Student: The target is ribosomal silencing factor RsfS: MRTKVSTEKIVEAVIAAAEAKQAVDLVMVDVRKNSAVTDYIVICSGESTPQIRAIEKAVDDELRKKNIKQFRWEGVTGSGWVILDLGSIVVHVMDESERKYYNLEGLWGKDAIIYHY

The starting nanobody, numbered sequentially, is: EVQLVESGGGLVQAGGSLRLSCAASGFTGGLIAMDWYRQAPGKQRVVVASINNDGETRYSNSVKGRFTISRDNAKNTVYLQMNSLKPEDTAVYYCAAQVFPRSRASIIYYWGQGTQVTVSS

Computed backbone of the complex, before any changes:
């Protein structure tokens, strides 16, 4: 019988992967009190398309190490915003202009705890 | 349920003006932007204007300076003021809402039914 990897260990690995690729303004929003499905939202920025792809690859590698194999990044190629929805964890990698325009962190306001890395 | 209802389309001569309205209802939170798209016959639907929650606006190059997006938060209504209309502006115009629901943390698009704008030369 296999022990499932905790959501907290997965989100820690996602954050470490993004940090390793020098993701900008890396934050985690703890939404456990606000959502029945999602526990954590990770938001970070890349300064170029190649950096965004490097962040995606680093996250992919960590998920595969944890035997999580059924996931898919969503978003338009070259659009500056890609999303990985793991259910309990959702990861947003955005260029700086899309990050500022949509202000996803502001949707939560004072309702959630935001951790900065 | 989120519903978007467009109005204000019609036939207008080149150089004229129209004001489109989009009445929105059924939001339970998570709205991040309201957009106007247009689709000419045989072409892809493309964004022409956007307004975010802070009131910041974006425009495509083809309409910049001629179209103005605005929002009345009290009425949950978004407008598109269309001035100096050209035959190339002929299209079905769609209101769209980008929603990031707290329950799913994903982006969902909601669309209105569209309103026809026809600009005659």

All structures and binding outcomes here are computed, not measured.

The first step changes the binder by G30P in CDR1 and E56Q in CDR2. G30 has no stable contact, while E56 rests against target Y101. How does complex formation respond?

Tutor: It is predicted to be disfavoured, so the starting design remains the baseline. No reliable binding geometry emerges to show which change is responsible.

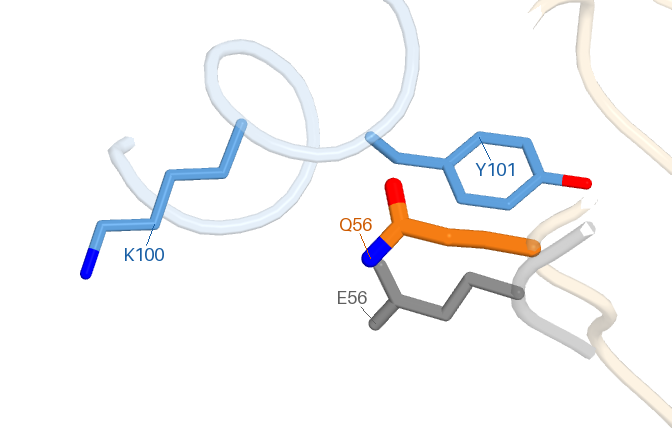
Binder change E56Q near target K100 and Y101, with the old side chain gray, the new one orange and target residues blue. In every panel, a dashed line is a polar contact in that particular model; a bond that most other predictions lack is treated as absent in the text.

Student: Binder N52 packs against and hydrogen-bonds to target Y101. In CDR3, F100 contacts target I41, H92, L104 and L107, while R102 engages target S35, L107, W108 and D111. What do N52I, F100S and R102I do to binding?

Tutor: They impair predicted binding and are dropped. The binder's placement is uncertain, but losing an aromatic ring and polar anchors together is plausibly costly.

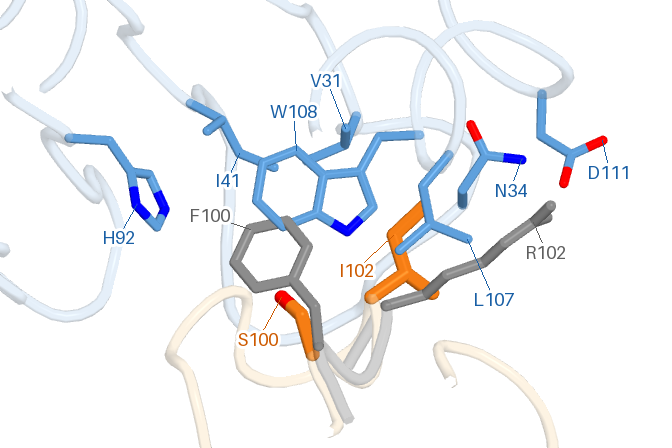
R102I and F100S near target I41, H92, L107, W108 and D111.

Student: Binder R102 forms a salt bridge with target D111, S103 has a backbone hydrogen bond to target S35, and I107 lies against target W81 and I83. Do R102L, S103D and I107P improve, impair or maintain binding?

Tutor: They are expected to improve it, and all enter the baseline. Binder L102 packs against target L107 and W108, D103 adds a backbone bond to target T38, and P107 keeps isoleucine's partners. Hydrophobic packing and the added bond may outweigh the lost salt bridge.

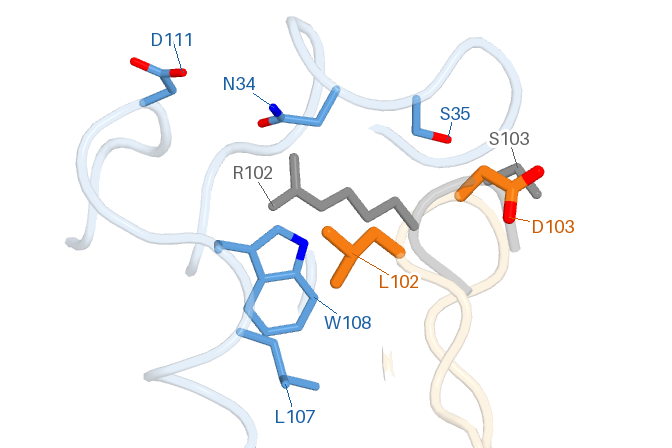
R102L and S103D near target S35, L107, W108 and D111.

Student: Binder E56 and R58 touch target Y101, with R58 also bonding to target S97 and E98. L102 meets target L107 and W108, and A105 meets target I41, V90 and H92. Predict the effect of E56K, R58G, L102I and A105F.

Tutor: Complex formation is predicted to be strongly disfavoured, so the baseline stands. Without a dependable structure, I can only suspect the loss of R58's salt bridge or crowding by phenylalanine.

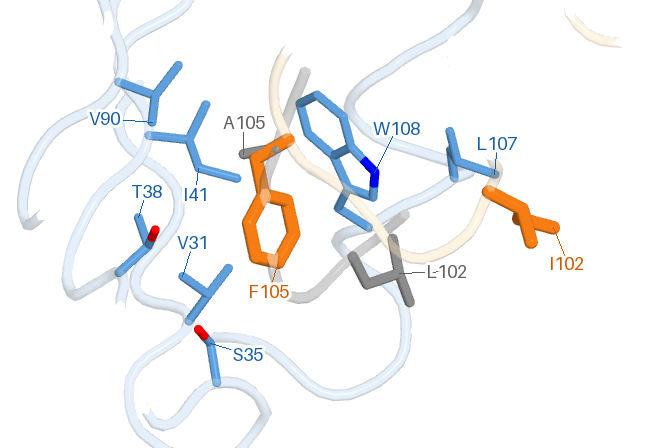
A105F and L102I near target I41, V90, L107 and W108.

Student: Binder D103 makes backbone hydrogen bonds to target S35 and T38. What does D103H do?

Tutor: It greatly impairs predicted binding, so aspartate stays. Histidine holds no lasting contact, and binder I32 and L102 both lose target L107. The ring probably fits poorly here and shifts the loop.

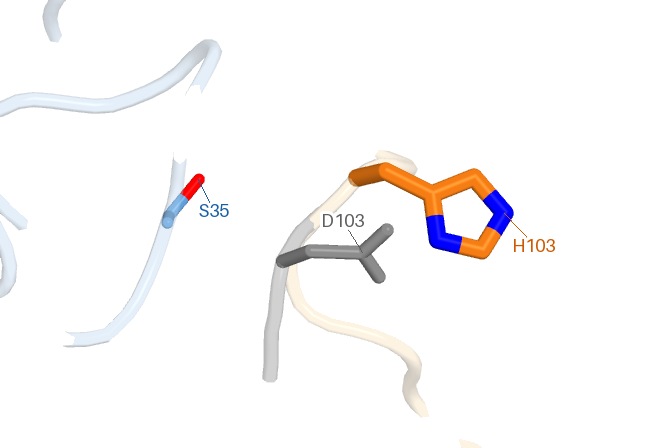
D103H beside target S35.

Student: Binder I32, in CDR1, touches target W81, Y102, L104 and L107. Q98, in CDR3, packs against and hydrogen-bonds to target Y102. What is your estimate for I32L and Q98L?

Tutor: Binding likely improves, according to the model, and both are kept. L32 retains the same partners, while L98 contacts target Y102 without the hydrogen bond. This largely nonpolar patch may suit leucine, though neither change is tested alone.

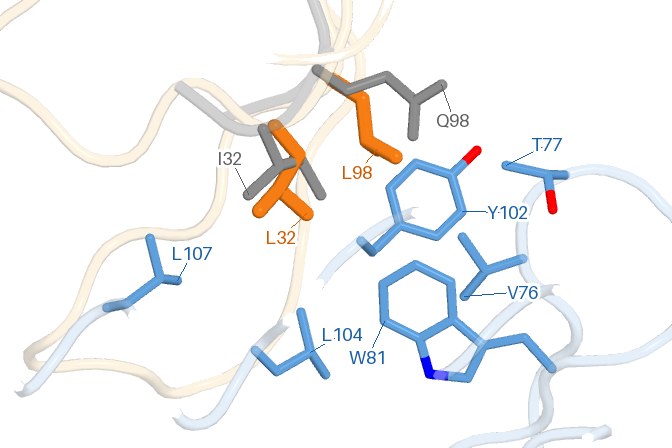
I32L and Q98L near target W81, Y102, L104 and L107.

Student: Binder R104, in CDR3, forms a salt bridge with target D85. How does R104Y affect complex formation?

Tutor: It is predicted to be favoured, and tyrosine joins the baseline. It nestles against target V31, N34, T38, I41 and W108, with hydrogen bonds to T38 and the backbone of L107 and G109. Its ring and hydroxyl apparently more than repay the lost charge pair.

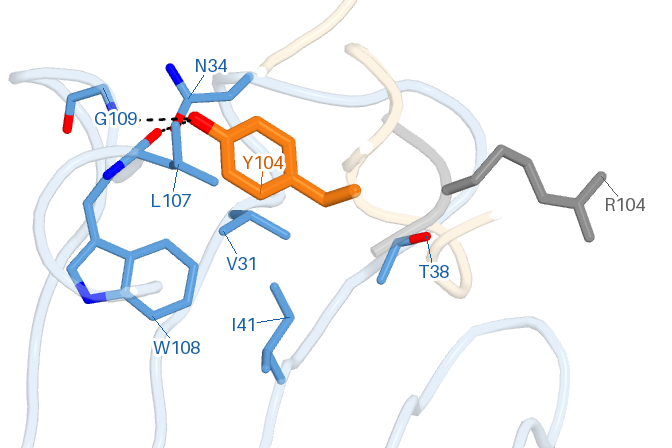
R104Y among target V31, N34, T38, I41 and W108.

Student: Binder G29 has no persistent contact, A105 grazes target T38 and V90, and S106 hydrogen-bonds to target D85. Explain what G29D, A105G and S106T do.

Tutor: They leave predicted binding about unchanged and are not adopted. G105 gains a backbone bond to target H92, T106 loses the bond to target D85, and D29 stays uninvolved. Gain and loss may cancel.

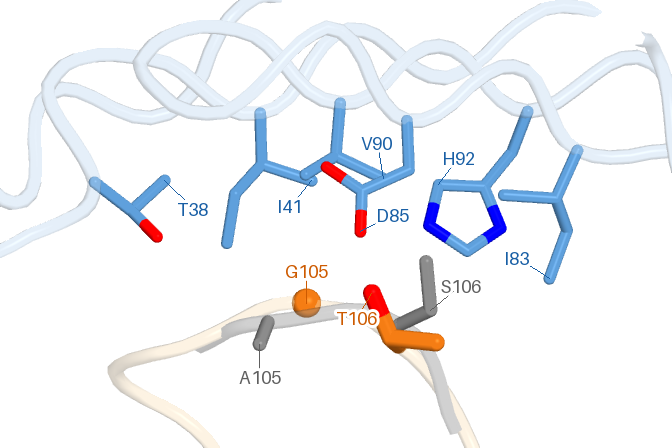
A105G and S106T near target T38, D85, V90 and H92.

Student: Binder A33, in CDR1, sits against target Y102. Does A33W improve, impair or maintain binding?

Tutor: It is expected to impair binding, so alanine stays. Tryptophan reaches target L104 as well, but binder L32 loses target L104 and L107, and binder S50 loses its backbone bond to target Y101. The large ring seems to displace its neighbours.

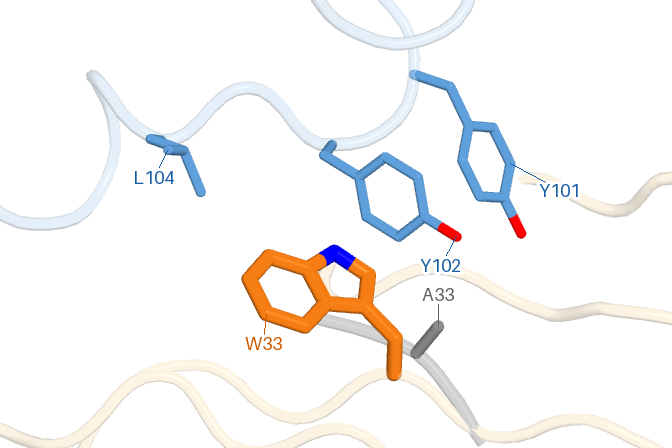
A33W near target Y101, Y102 and L104.

Student: Binder D54, in CDR2, only brushes target N103. What is the prediction for D54G?

Tutor: Complex formation is predicted to be essentially unaffected, and the baseline keeps D54. Glycine makes no regular contact, suggesting that the original one contributes little.

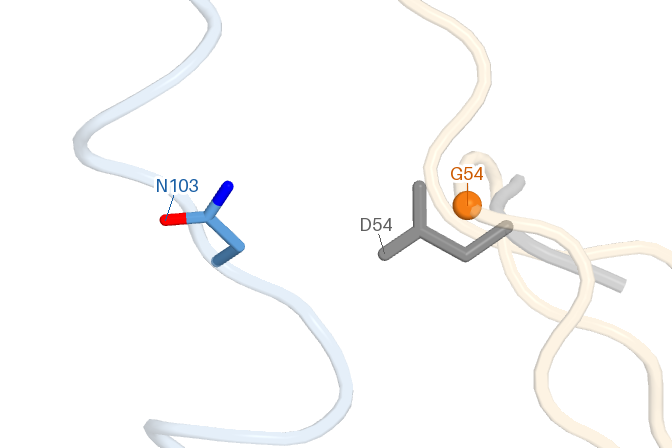
D54G beside target N103.

Student: Binder N52 and E56 both hold target Y101, F100 now lies against target L107 and W108, and S106 bonds to target D85. What do N52D, E56D, F100L and S106P do?

Tutor: They weaken modelled binding and are discarded. At target Y101, D52 loses a hydrogen bond and D56 loses packing. L100 shifts to target L104, and P106 contacts target I83, D85 and V90. Binder D103 and Y104 also lose their backbone bonds to target T38, so both loops may be less well anchored.

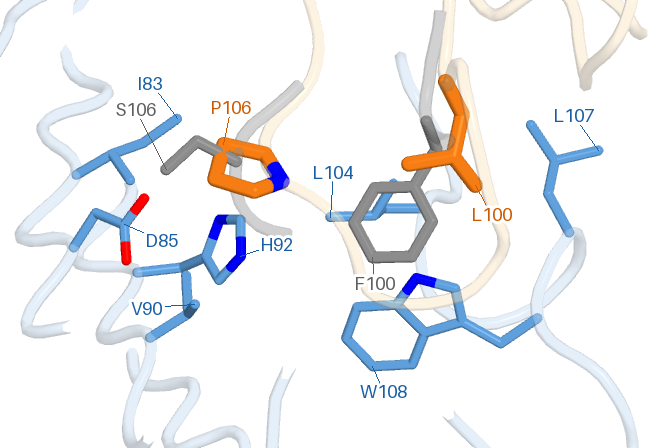
F100L and S106P near target I83, D85, V90, L104, L107 and W108.

Student: Binder D103 bonds to target S35 and T38 and touches V37, while binder S106 bonds to target D85. Estimate the effect of D103E and S106T.

Tutor: They likely maintain binding, by the prediction, and the baseline stays. E103 keeps those contacts and adds hydrogen bonds to target S35 and A36, while T106 only skims target D85 and V90. Glutamate seems acceptable, with any benefit perhaps offset by threonine.

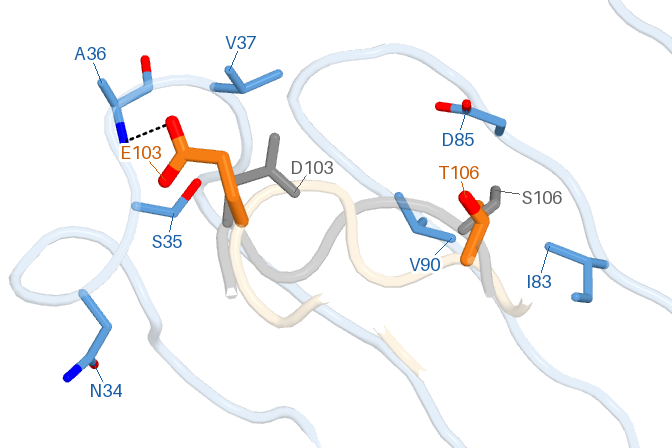
D103E and S106T near target S35, A36, V37, D85 and V90.

Student: Binder N52 grips target Y101, Y104 fills the site around target T38 and W108, and P107 meets target W81, I83 and H92. How do N52Y, Y104K and P107T affect complex formation?

Tutor: It is predicted to be heavily disfavoured, and none is kept. The binder cannot be placed reliably, so contacts offer no explanation. Crowding at binder position 52 or lost CDR3 packing could contribute.

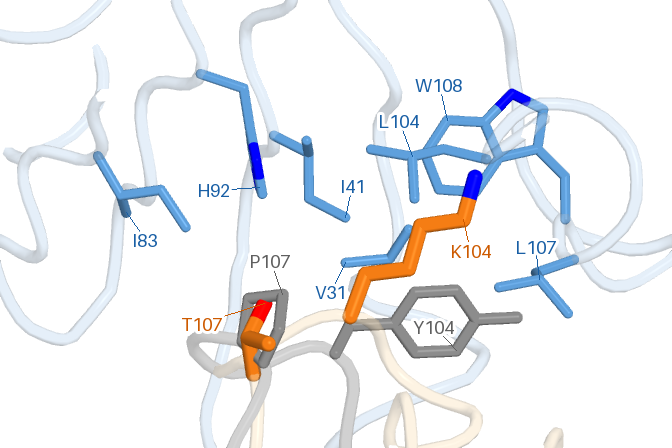
Y104K and P107T, laid onto the earlier design's pose, near target I41, I83, H92 and W108.

Student: Binder E56 contacts target Y101, P101 has no settled partner, A105 grazes target T38 and V90, and Y109 rests on target V76 and T77. Explain what E56D, P101D, A105G and Y109T do.

Tutor: They enhance predicted binding, and all enter the baseline. D56 keeps target Y101, G105 gains a backbone bond to target H92, and binder F100 regains target H92 and L104. Binder D101 and T109 make no stable contact, and Y104 gives up its earlier site. Glycine may let the loop settle closer, but A105G also appears in an earlier neutral step, so the contacts do not fully explain the gain.

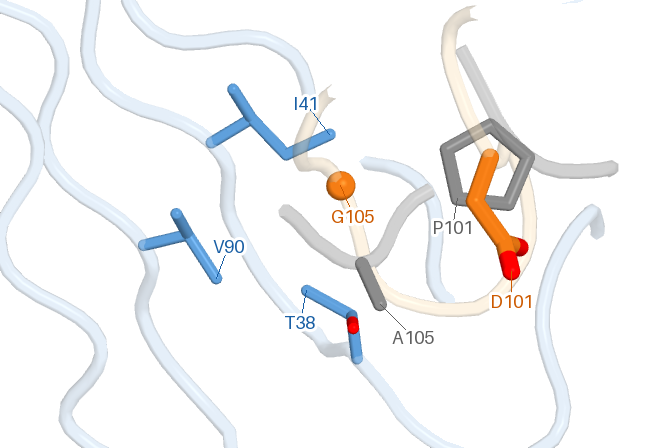
A105G and P101D near target T38, I41 and V90.

Student: Binder Y104 now packs only against target V37. Does Y104A improve, impair or maintain binding?

Tutor: It is expected to roughly maintain binding, and tyrosine stays. Alanine scarcely reaches target T38 and V90, while binder L102 picks up target V31 and N34. The ring appears dispensable in this version of the loop, perhaps because its neighbours compensate.

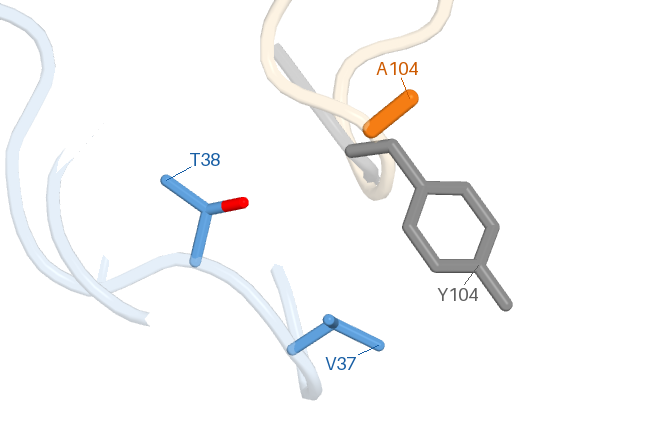
Y104A near target V37 and T38.

Student: Binder L32 contacts target W81, Y102, L104 and L107, while binder S50 and N52 hydrogen-bond to target Y101. Predict the outcome of L32I, S50W and N52V.

Tutor: Complex formation is predicted to be strongly disfavoured, so the baseline holds. I32 misses target L104. W50 and V52 still touch target Y101, but the hydrogen bonds from binder positions 50 to 52 disappear. Packing probably cannot replace that polar network.

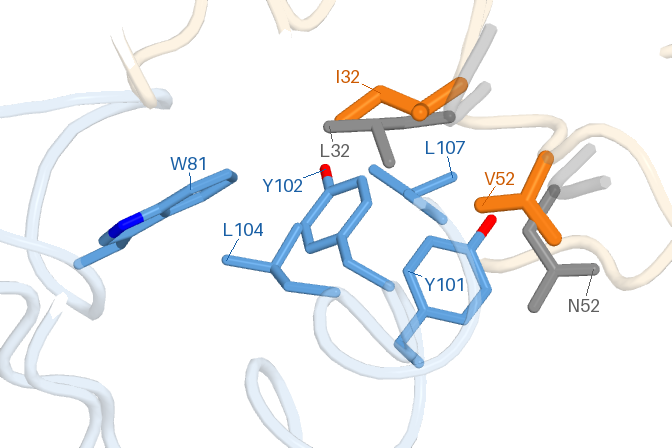
L32I and N52V near target W81, Y101, Y102, L104 and L107.

Student: Binder N52 packs against target Y101 and bonds to it through both backbone and side chain. What does N52D do alone?

Tutor: It impairs predicted binding, so asparagine stays. Aspartate keeps the packing and its own backbone bond but loses the side-chain bond to the target's backbone, probably because it lacks asparagine's hydrogen-bond donor. Binder R58 also loses its bond to target S97.

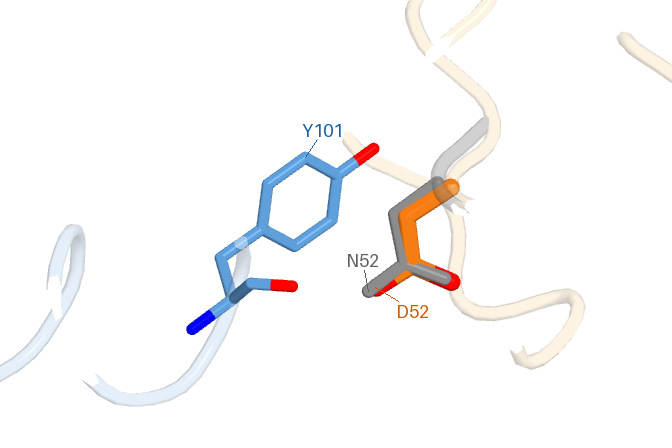
N52D beside target Y101.

Student: Which design is best overall?

Tutor: The one carrying I32L, E56D, Q98L, P101D, R102L, S103D, R104Y, A105G, I107P and Y109T. It is predicted to bind far better than the start, with a confidently modelled interface: EVQLVESGGGLVQAGGSLRLSCAASGFTGGLLAMDWYRQAPGKQRVVVASINNDGDTRYSNSVKGRFTISRDNAKNTVYLQMNSLKPEDTAVYYCAALVFDLDYGSPITYWGQGTQVTVSS

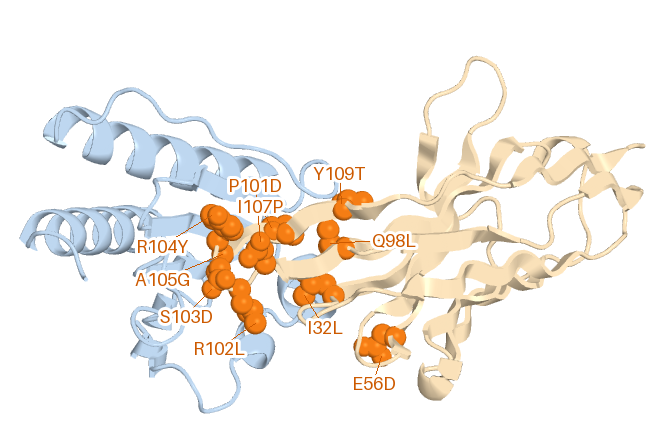
The final complex, with the target pale blue, the binder pale orange and side chains that differ from the start as orange spheres.

Student: What does this target want from a binder?

Tutor: The predictions favour a polar grip on target Y101 from binder S50, N52 and D56, with R58 pairing with target E98. They also favour hydrophobic side chains at binder positions 32, 98, 100, 102 and 107, covering target W81, I83, Y102, L104, L107 and W108, though that evidence comes from combined changes.

In CDR3, an acidic residue suits position 103 beside target S35 and T38, and a small residue at 105 allows a backbone bond to target H92. Tyrosine beats arginine at binder position 104, although alanine does about as well in the final loop.

The predictions argue against tryptophan at binder position 33, histidine at 103, and giving up the hydrogen-bond donor of N52.